Interviewer: The target is a DUF1566 domain-containing protein from an Actinomycetes bacterium.

Target sequence: MDMHRAAGSQYFEAACAGWQHNCVSGYADPRAVWGCMGDPIPGAEGTAIGTGEQNTLDILAGCLTEDIAARLADAYTVTVNSVVYEDWFLPSKDELLEMYSIRTEGFSPYYYLSSSEKVHTTSWAVLFSSGYPQPYYGKHVEANVRPVRSF

Starting minibinder: MKVRVKVSDPNPEIRVKVLGADDDDQALVEVEAPDDSDYIVTPRRDEDGDVVVTVTKDAEEALRYAARR

Predicted starting complex, target first:
């Protein structure tokens, strides 16, 4: 698990490479859509560090599609040394940019989805080869998912 | 790798930087546009198997390409 700096007294932890495969190396991150293309999701517009958890909850409340990025991240659990971690969420745009800034291995050099809605048709996604924050990423387009948690 | 870009809006301030495609042949592009723009970037593959990215304000157009996958 990679440690990452957060605003204030909060830290963020990204799920491991291969997080859906018991952290086994060689597995790419899963892909999903943001979902509900064309429908605004009230409350999911936070871009700042510290907003990803609430964005994720608002997406889950506002978009009932089962195979969306927010639901995939929310559903993740892992047990490490008999401790269950189940407080994962889809990072906001700025949380995802922090993950990019400290990335070393295990991330694909492709787009990753944030929980930050831009408008009713698009979300913020970050291209991990360059760190470019794309605001026009269609909600219907698949991209990579890496859950995070705060602590 | 060759990626074709289709921009359905005559705005000359749209800038598209093509970075190639991912290992599922989804186009990787950076799209800049002026202020509060509502463009939709949709990577796809056309009928000939070419990697295409569509940039449009029209949600129905964007969804049509996604349905073709």
């Amino acid at each position: 698990m990679d440690m990452h700096r957060a605003a204030g007294s909060q830290y963020f932890e990204a799920a491991c490479a291969g997080w859906q495969h018991n952290c086994v190396s060689g597995y790419a991150d899963p892909r999903a859509v943001w979902g509900c293309m064309g429908d605004p999701i009230p409350g999911a517009e936070g871009t700042a560090i510290g907003t990803g958890e609430q964005n994720t909850l608002d997406i889950l409340a506002g978009c009932l599609t089962e195979d969306i990025a927010a639901r995939l991240a929310d559903a993740y659990t892992v047990t490490v040394n008999s401790v269950v971690y189940e407080d994962w969420f889809l990072p906001s745009k700025d949380e995802l940019l922090e993950m990019y800034s400290i990335r070393t291995e295990g991330f694909s050099p492709y787009y990753y989805l944030s929980s930050s809605e831009k408008v009713h048709t698009t979300s913020w996604a970050v291209l991990f080869s360059s760190g470019y924050p794309q605001p026009y990423y269609g909600k219907h387009v698949e991209a990579n998912v890496r859950p995070v948690r705060s602590f | 790798m060759k990626v074709r870009v289709k921009v359905s809006d005559p705005n000359p301030e749209i800038r598209v930087k093509v970075l190639g495609a991912d290992d599922d042949d989804q186009a990787l592009v950076e799209v800049e546009a002026p202020d509060d723009s509502d463009y939709i970037v949709t990577p796809r593959r056309d009928e000939d198997g070419d990697v295409v990215v569509t940039v449009t304000k029209d949600a129905e157009e964007a969804l049509r390409y996604a349905a073709r996958r």

Designer: All the structures and outcomes here are computed; none comes from an experiment.

Interviewer: Is S37R in the binder an upgrade over the starting design?

Designer: No, it's a predicted downgrade. The small loop serine rests against target Y136, whereas arginine only grazes it, perhaps being too long to settle there. Binder D38 gains contact with target V119, but binder E32 leaves target Y132.

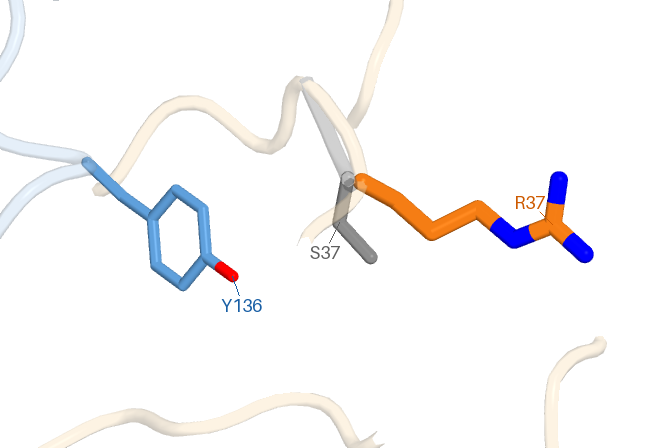
S37R beside target Y136, with the old side chain gray, the new one orange and target residues blue. Only one of the repeated predictions is pictured each time, with dashes for its possible hydrogen bonds; only those that persist from model to model count as bonds in the text.

Interviewer: Would P43I/L63E be preferred for engaging the target?

Designer: No, the starting design is predicted to bind far better and remains the incumbent. Its P43, in strand 4, contacts target V141, and its helix residue L63 lies against target M37 and H140. The variant has no reliable placement, and neither substitution can be blamed individually.

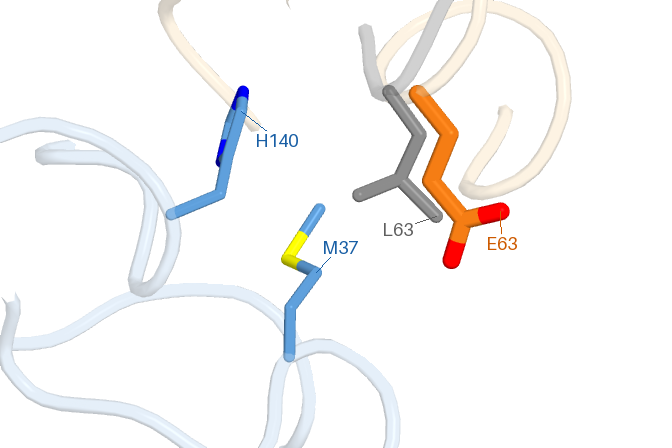
L63E overlaid on the earlier pose, with target M37 and H140.

Interviewer: Judge L28A/L63E: does binding drop?

Designer: No, predicted binding climbs, and this becomes the incumbent. In strand 3, alanine keeps leucine's contact with target Y110 and adds L127, possibly because a smaller side chain lets the strand sit closer. Glutamate 63 still touches target M37 and H140. Binder D22 trades its salt bridge to target R31 for a backbone hydrogen bond with Y110. The gain belongs to the pair.

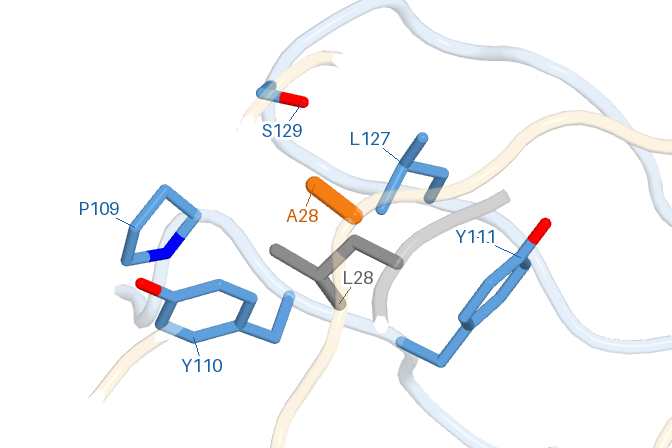
L28A among target P109, Y110, Y111, L127 and S129.

Interviewer: Is I40L an upgrade over that incumbent?

Designer: No, it's a large predicted downgrade. This strand 4 isoleucine nestles against target M37, T121 and T122; leucine exchanges T121 for H140. Backbone hydrogen bonds to target Q134 and Y136 disappear, as does binder D24's salt bridge to target R31. Both residues are hydrophobic, so shape probably matters: isoleucine branches nearer the backbone, which suits strands.

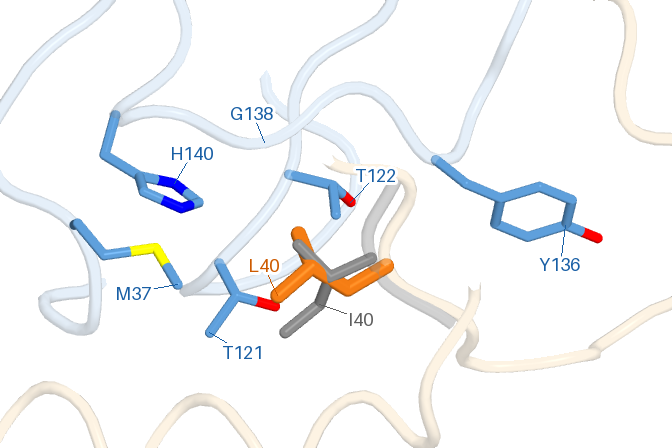
I40L with target M37, T121, T122 and H140.

Interviewer: Would P43I alone be preferred on the incumbent?

Designer: Yes, it's predicted to bind better, making L28A/P43I/L63E the incumbent. Proline touched target V141; isoleucine reaches Y111, although binder contacts from A33 to target Y136 and E63 to H140 are lost. Isoleucine plausibly suits a strand better. Since P43I/L63E fared badly with leucine at 28, L28A evidently matters in this combination.

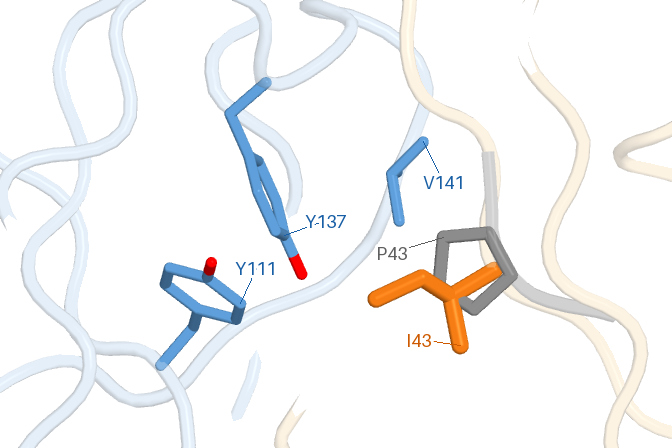
P43I near target Y111, Y137 and V141.

Interviewer: Judge Q26E/A28P: does binding drop?

Designer: Yes, predicted binding drops sharply. The loop glutamine touches target R31 and Y110 and hydrogen bonds to N144; glutamate keeps only Y110. Proline retains alanine's contacts, but binder A21 and D22 lose their backbone bonds to target Y110. Proline may distort the strand, though either substitution could be responsible.

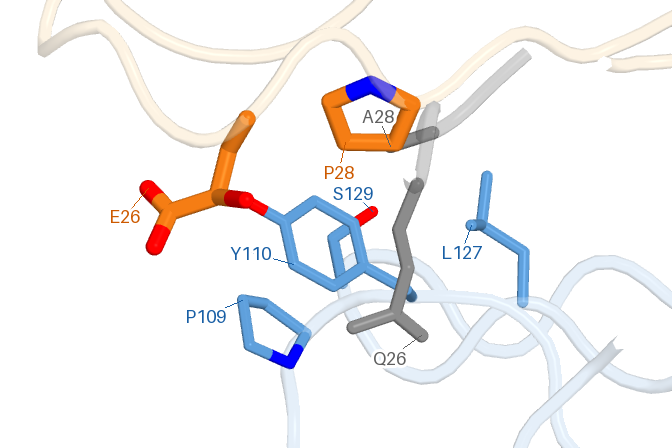
Q26E/A28P with target P109, Y110, L127 and S129, the old binder overlaid on the new pose.

Interviewer: Is Y65E an upgrade?

Designer: No, it's predicted to be a sideways move, so the incumbent stays. Neither residue at this helix position keeps a lasting contact with the target. Binder I43 loses target Y111, apparently at little cost.

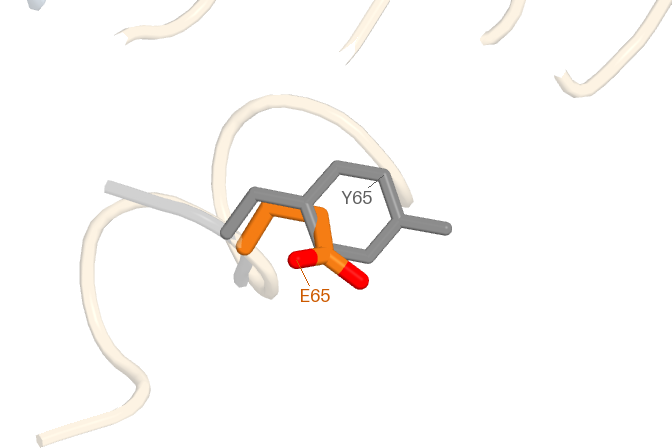
Y65E, with no target residue close enough to draw.

Interviewer: Would V41F be preferred?

Designer: No, the incumbent is predicted to bind better. The strand 4 valine touches target Y136 and pairs backbone to backbone with Y136 and G138. Phenylalanine keeps all that and adds target Y111, Q134 and Y137. However, binder V31 loses its backbone bond to Q134, and binder I43 shifts from Y111 to V141. The ring may be crowding its neighbors.

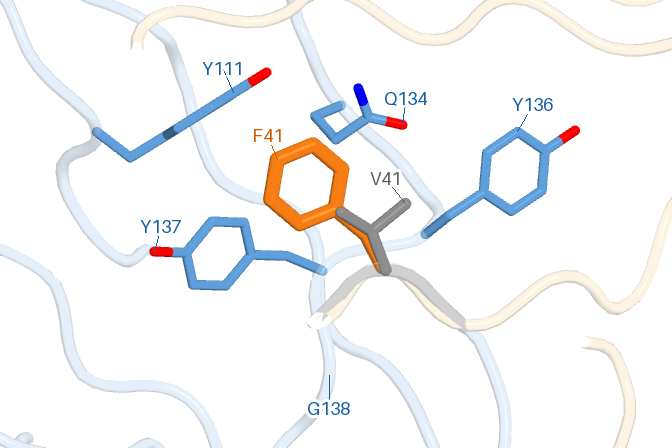
V41F among target Y111, Q134, Y136, Y137 and G138.

Interviewer: Judge L19K/E30F: does binding drop?

Designer: Yes, it drops in the prediction. Leucine 19, in strand 2, only brushes the target, and lysine makes no lasting contact. Glutamate 30, in strand 3, lies against target L127 and Y132 and hydrogen bonds to S130. Phenylalanine touches all three, but its side chain cannot make that bond. Polar links to target R31, Y110 and Q134 also go, and the blame can't be divided.

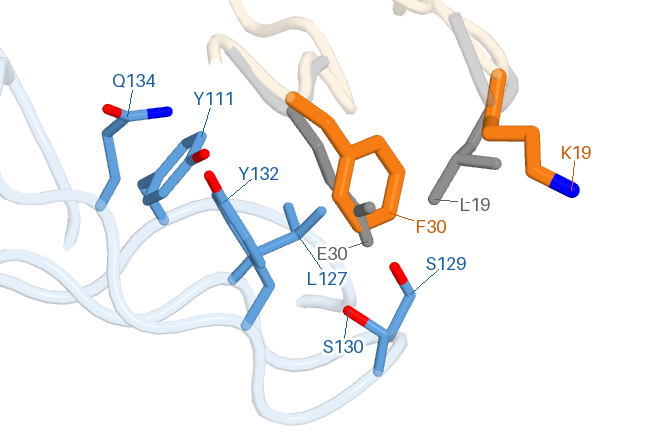
L19K/E30F with target L127, S129, S130 and Y132.

Interviewer: Is V29T/R68M an upgrade?

Designer: No, it's a large predicted downgrade, with no dependable docking. Binder V29, in strand 3, makes a backbone hydrogen bond to target Y111, while R68 has no consistent contact. A polar threonine may unsettle that strand, but the substitutions aren't separated.

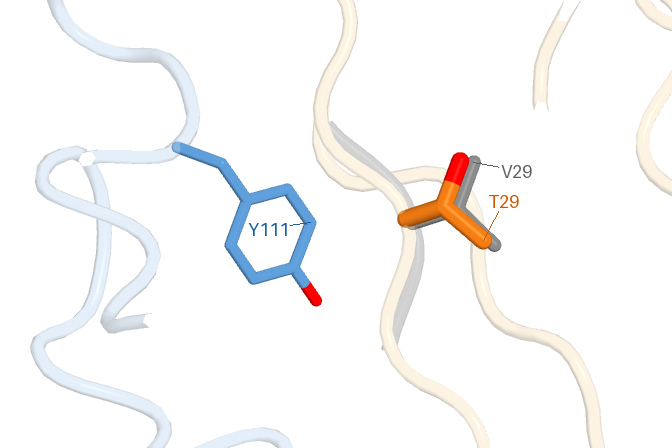
V29T overlaid on the earlier pose, beside target Y111.

Interviewer: Would A33V/S37K be preferred?

Designer: No, the incumbent is predicted to bind far better. Binder loop residues A33 and S37 both rest on target Y136, and with both enlarged the complex becomes uncertain. Together with S37R, this suggests limited room around that ring.

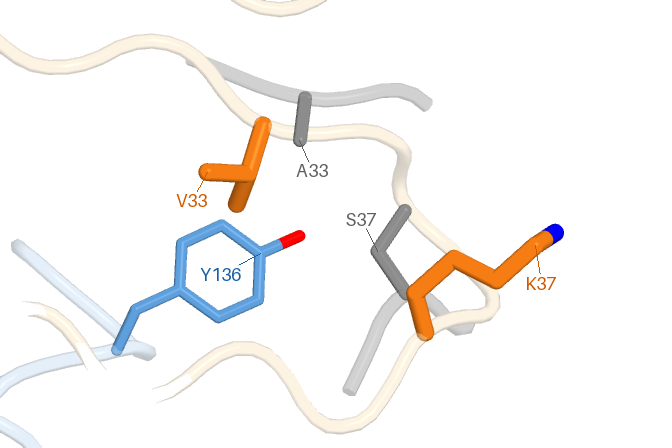
A33V/S37K overlaid on the earlier pose, beside target Y136.

Interviewer: Judge E30M/Y39L: does binding drop?

Designer: Yes, predicted binding falls steeply, and no trustworthy arrangement emerges. Methionine cannot reproduce glutamate's hydrogen bond to target S130, and leucine removes an aromatic ring from the binder loop against target Y136. Either loss might be the cause.

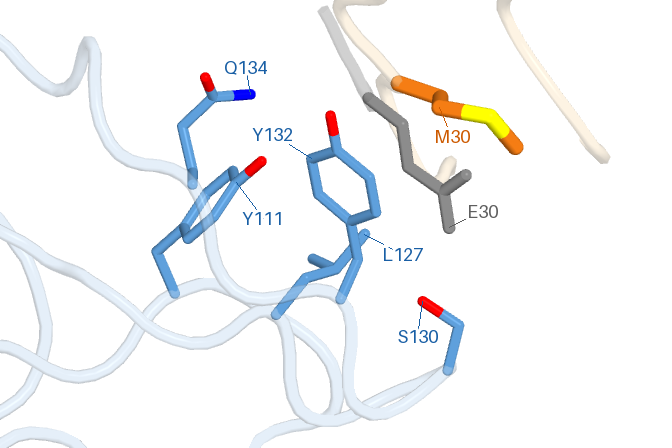
E30M overlaid on the earlier pose, with target L127, S130 and Y132.

Interviewer: Is I40V/I43L an upgrade?

Designer: No, the prediction is a sideways move, and the incumbent stays. Valine keeps only target T122 of isoleucine's partners, while leucine 43 swaps target Y111 for Y137 and V141. Binder T42 and A62 lose target H140, but binder E61 picks up H140 and M37, and D58 reaches target T121, perhaps compensating. Unlike leucine at 40, valine preserves the branching near the backbone.

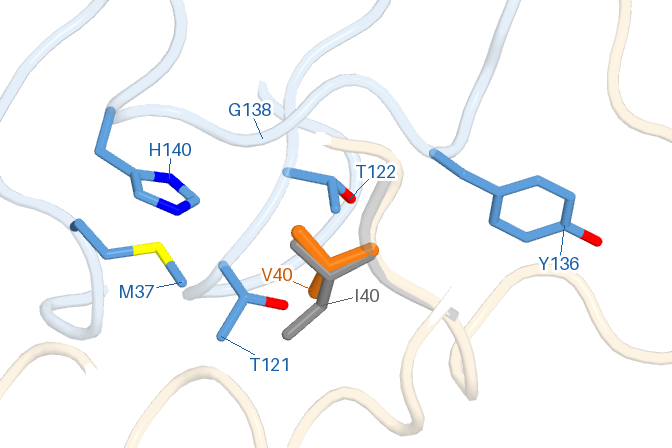
I40V with target M37, T121, T122 and H140.

Interviewer: Would A21V be preferred?

Designer: No, the incumbent is predicted to bind far better, and the variant can't be placed with confidence. This strand 2 alanine makes a backbone hydrogen bond to target Y110. Valine has the same backbone, so its added bulk is the likely problem.

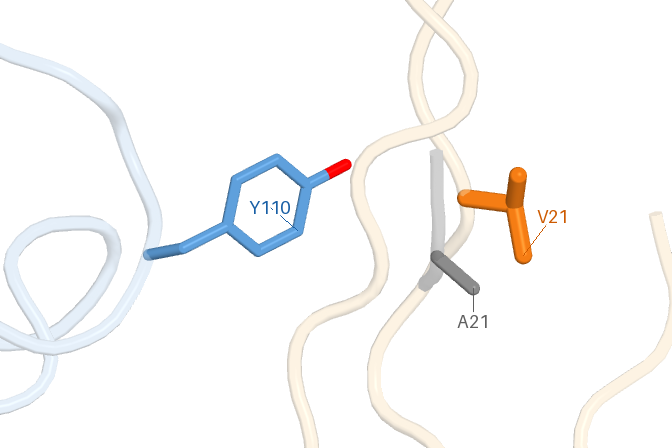
A21V overlaid on the earlier pose, beside target Y110.

Interviewer: Judge A28L/I43L: does binding drop?

Designer: Yes, predicted binding drops heavily, leaving no convincing complex. Binder A28 had touched target Y110 and L127, and I43 target Y111. Leucine 43 was tolerated alongside I40V, so suspicion falls on 28. The starting design does dock with leucine there, so any penalty seems to depend on context.

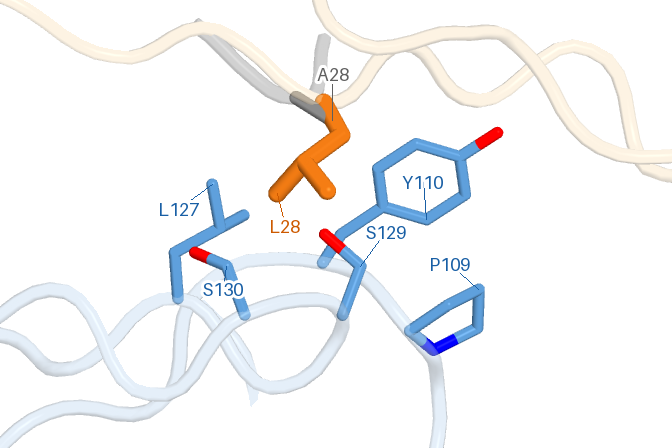
A28L overlaid on the earlier pose, with target Y110 and L127.

Interviewer: Is V41D an upgrade?

Designer: No, it's a large predicted downgrade. Aspartate hydrogen bonds to target Y132 and Q134, but gives up valine's backbone pairing with Y136 and G138. Binder P34 and S37 lose target Y136 too. A charged residue that favors strands poorly probably disrupts this pairing.

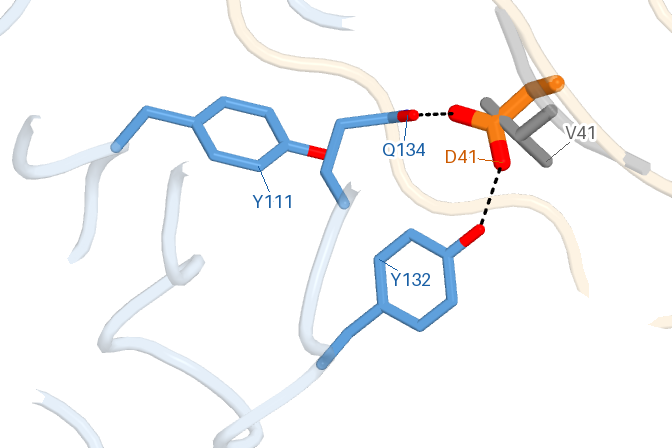
V41D with target Y111, Y132 and Q134, the old binder overlaid on the new pose.

Interviewer: Would S37W be preferred?

Designer: No, the incumbent is predicted to bind far better. Replacing the serine against target Y136 with tryptophan leaves no credible binding mode. As with arginine and lysine, size is a plausible explanation.

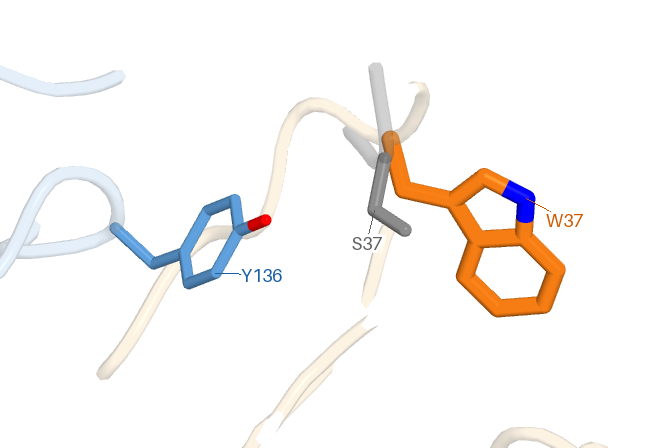
S37W overlaid on the earlier pose, beside target Y136.

Interviewer: Judge D25E/E63K: does binding drop?

Designer: No, predicted binding holds steady, and the incumbent stays. Either acid at loop position 25 just skims target R31. Lysine 63 touches target M37 as glutamate did, suggesting that the length of the side chain matters more than its charge. Binder I43 again loses target Y111.

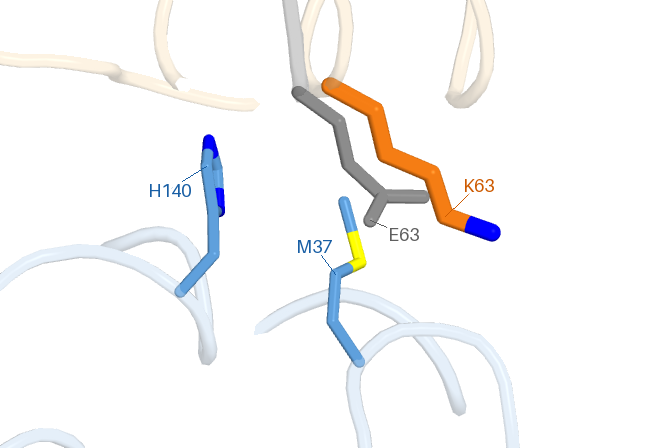
E63K near target M37 and H140.

Interviewer: Is D22G/A28L an upgrade?

Designer: No, it's a large predicted downgrade, with no settled position on the target. Binder D22 had rested on target Y110 and made a backbone bond with it. Glycine removes that side chain and may loosen the loop, while leucine again enlarges 28 beside target Y110 and L127. Either could contribute.

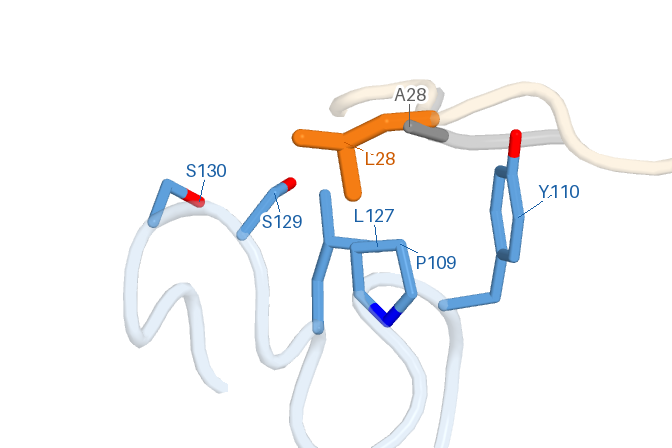
A28L overlaid on the earlier pose, among target P109, Y110, L127, S129 and S130.

Interviewer: Which design comes out best overall?

Designer: L28A/P43I/L63E, which has a confidently modelled interface and is predicted to bind better than the starting design.

Final sequence: MKVRVKVSDPNPEIRVKVLGADDDDQAAVEVEAPDDSDYIVTIRRDEDGDVVVTVTKDAEEAERYAARR

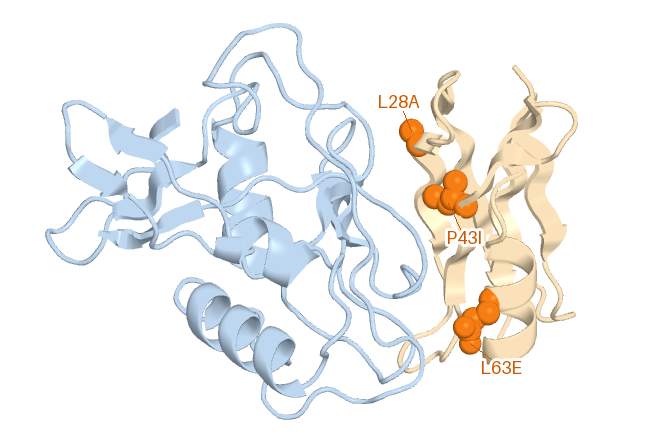
The final complex, with the target pale blue, the binder pale orange and the side chains that differ from the start as orange spheres.

Interviewer: What does this target want from a binder?

Designer: The predictions favor strands anchored by backbone hydrogen bonds: binder V29 and V31 to target Y111, Y132 and Q134, and binder V41 to target Y136 and G138. They favor valine at 41 over an aromatic or acidic residue, isoleucine or possibly valine at 40 near target T122, and isoleucine over proline at 43, given alanine at 28.

Small side chains are preferred at binder 21 and 28 beside target Y110, and at 37 and perhaps 33 beside target Y136. Binder D24 against target R31, Q26 against N144, E30 against S130 and Y39 against Y136 look worth keeping, though none is changed alone. Binder T42 and the helix cover target H140 and M37, while 25, 63 and 65 tolerate the changes tried.

The predictions argue against leucine at 40, bulk in the tight spots, and new side-chain contacts that come at the expense of strand pairing.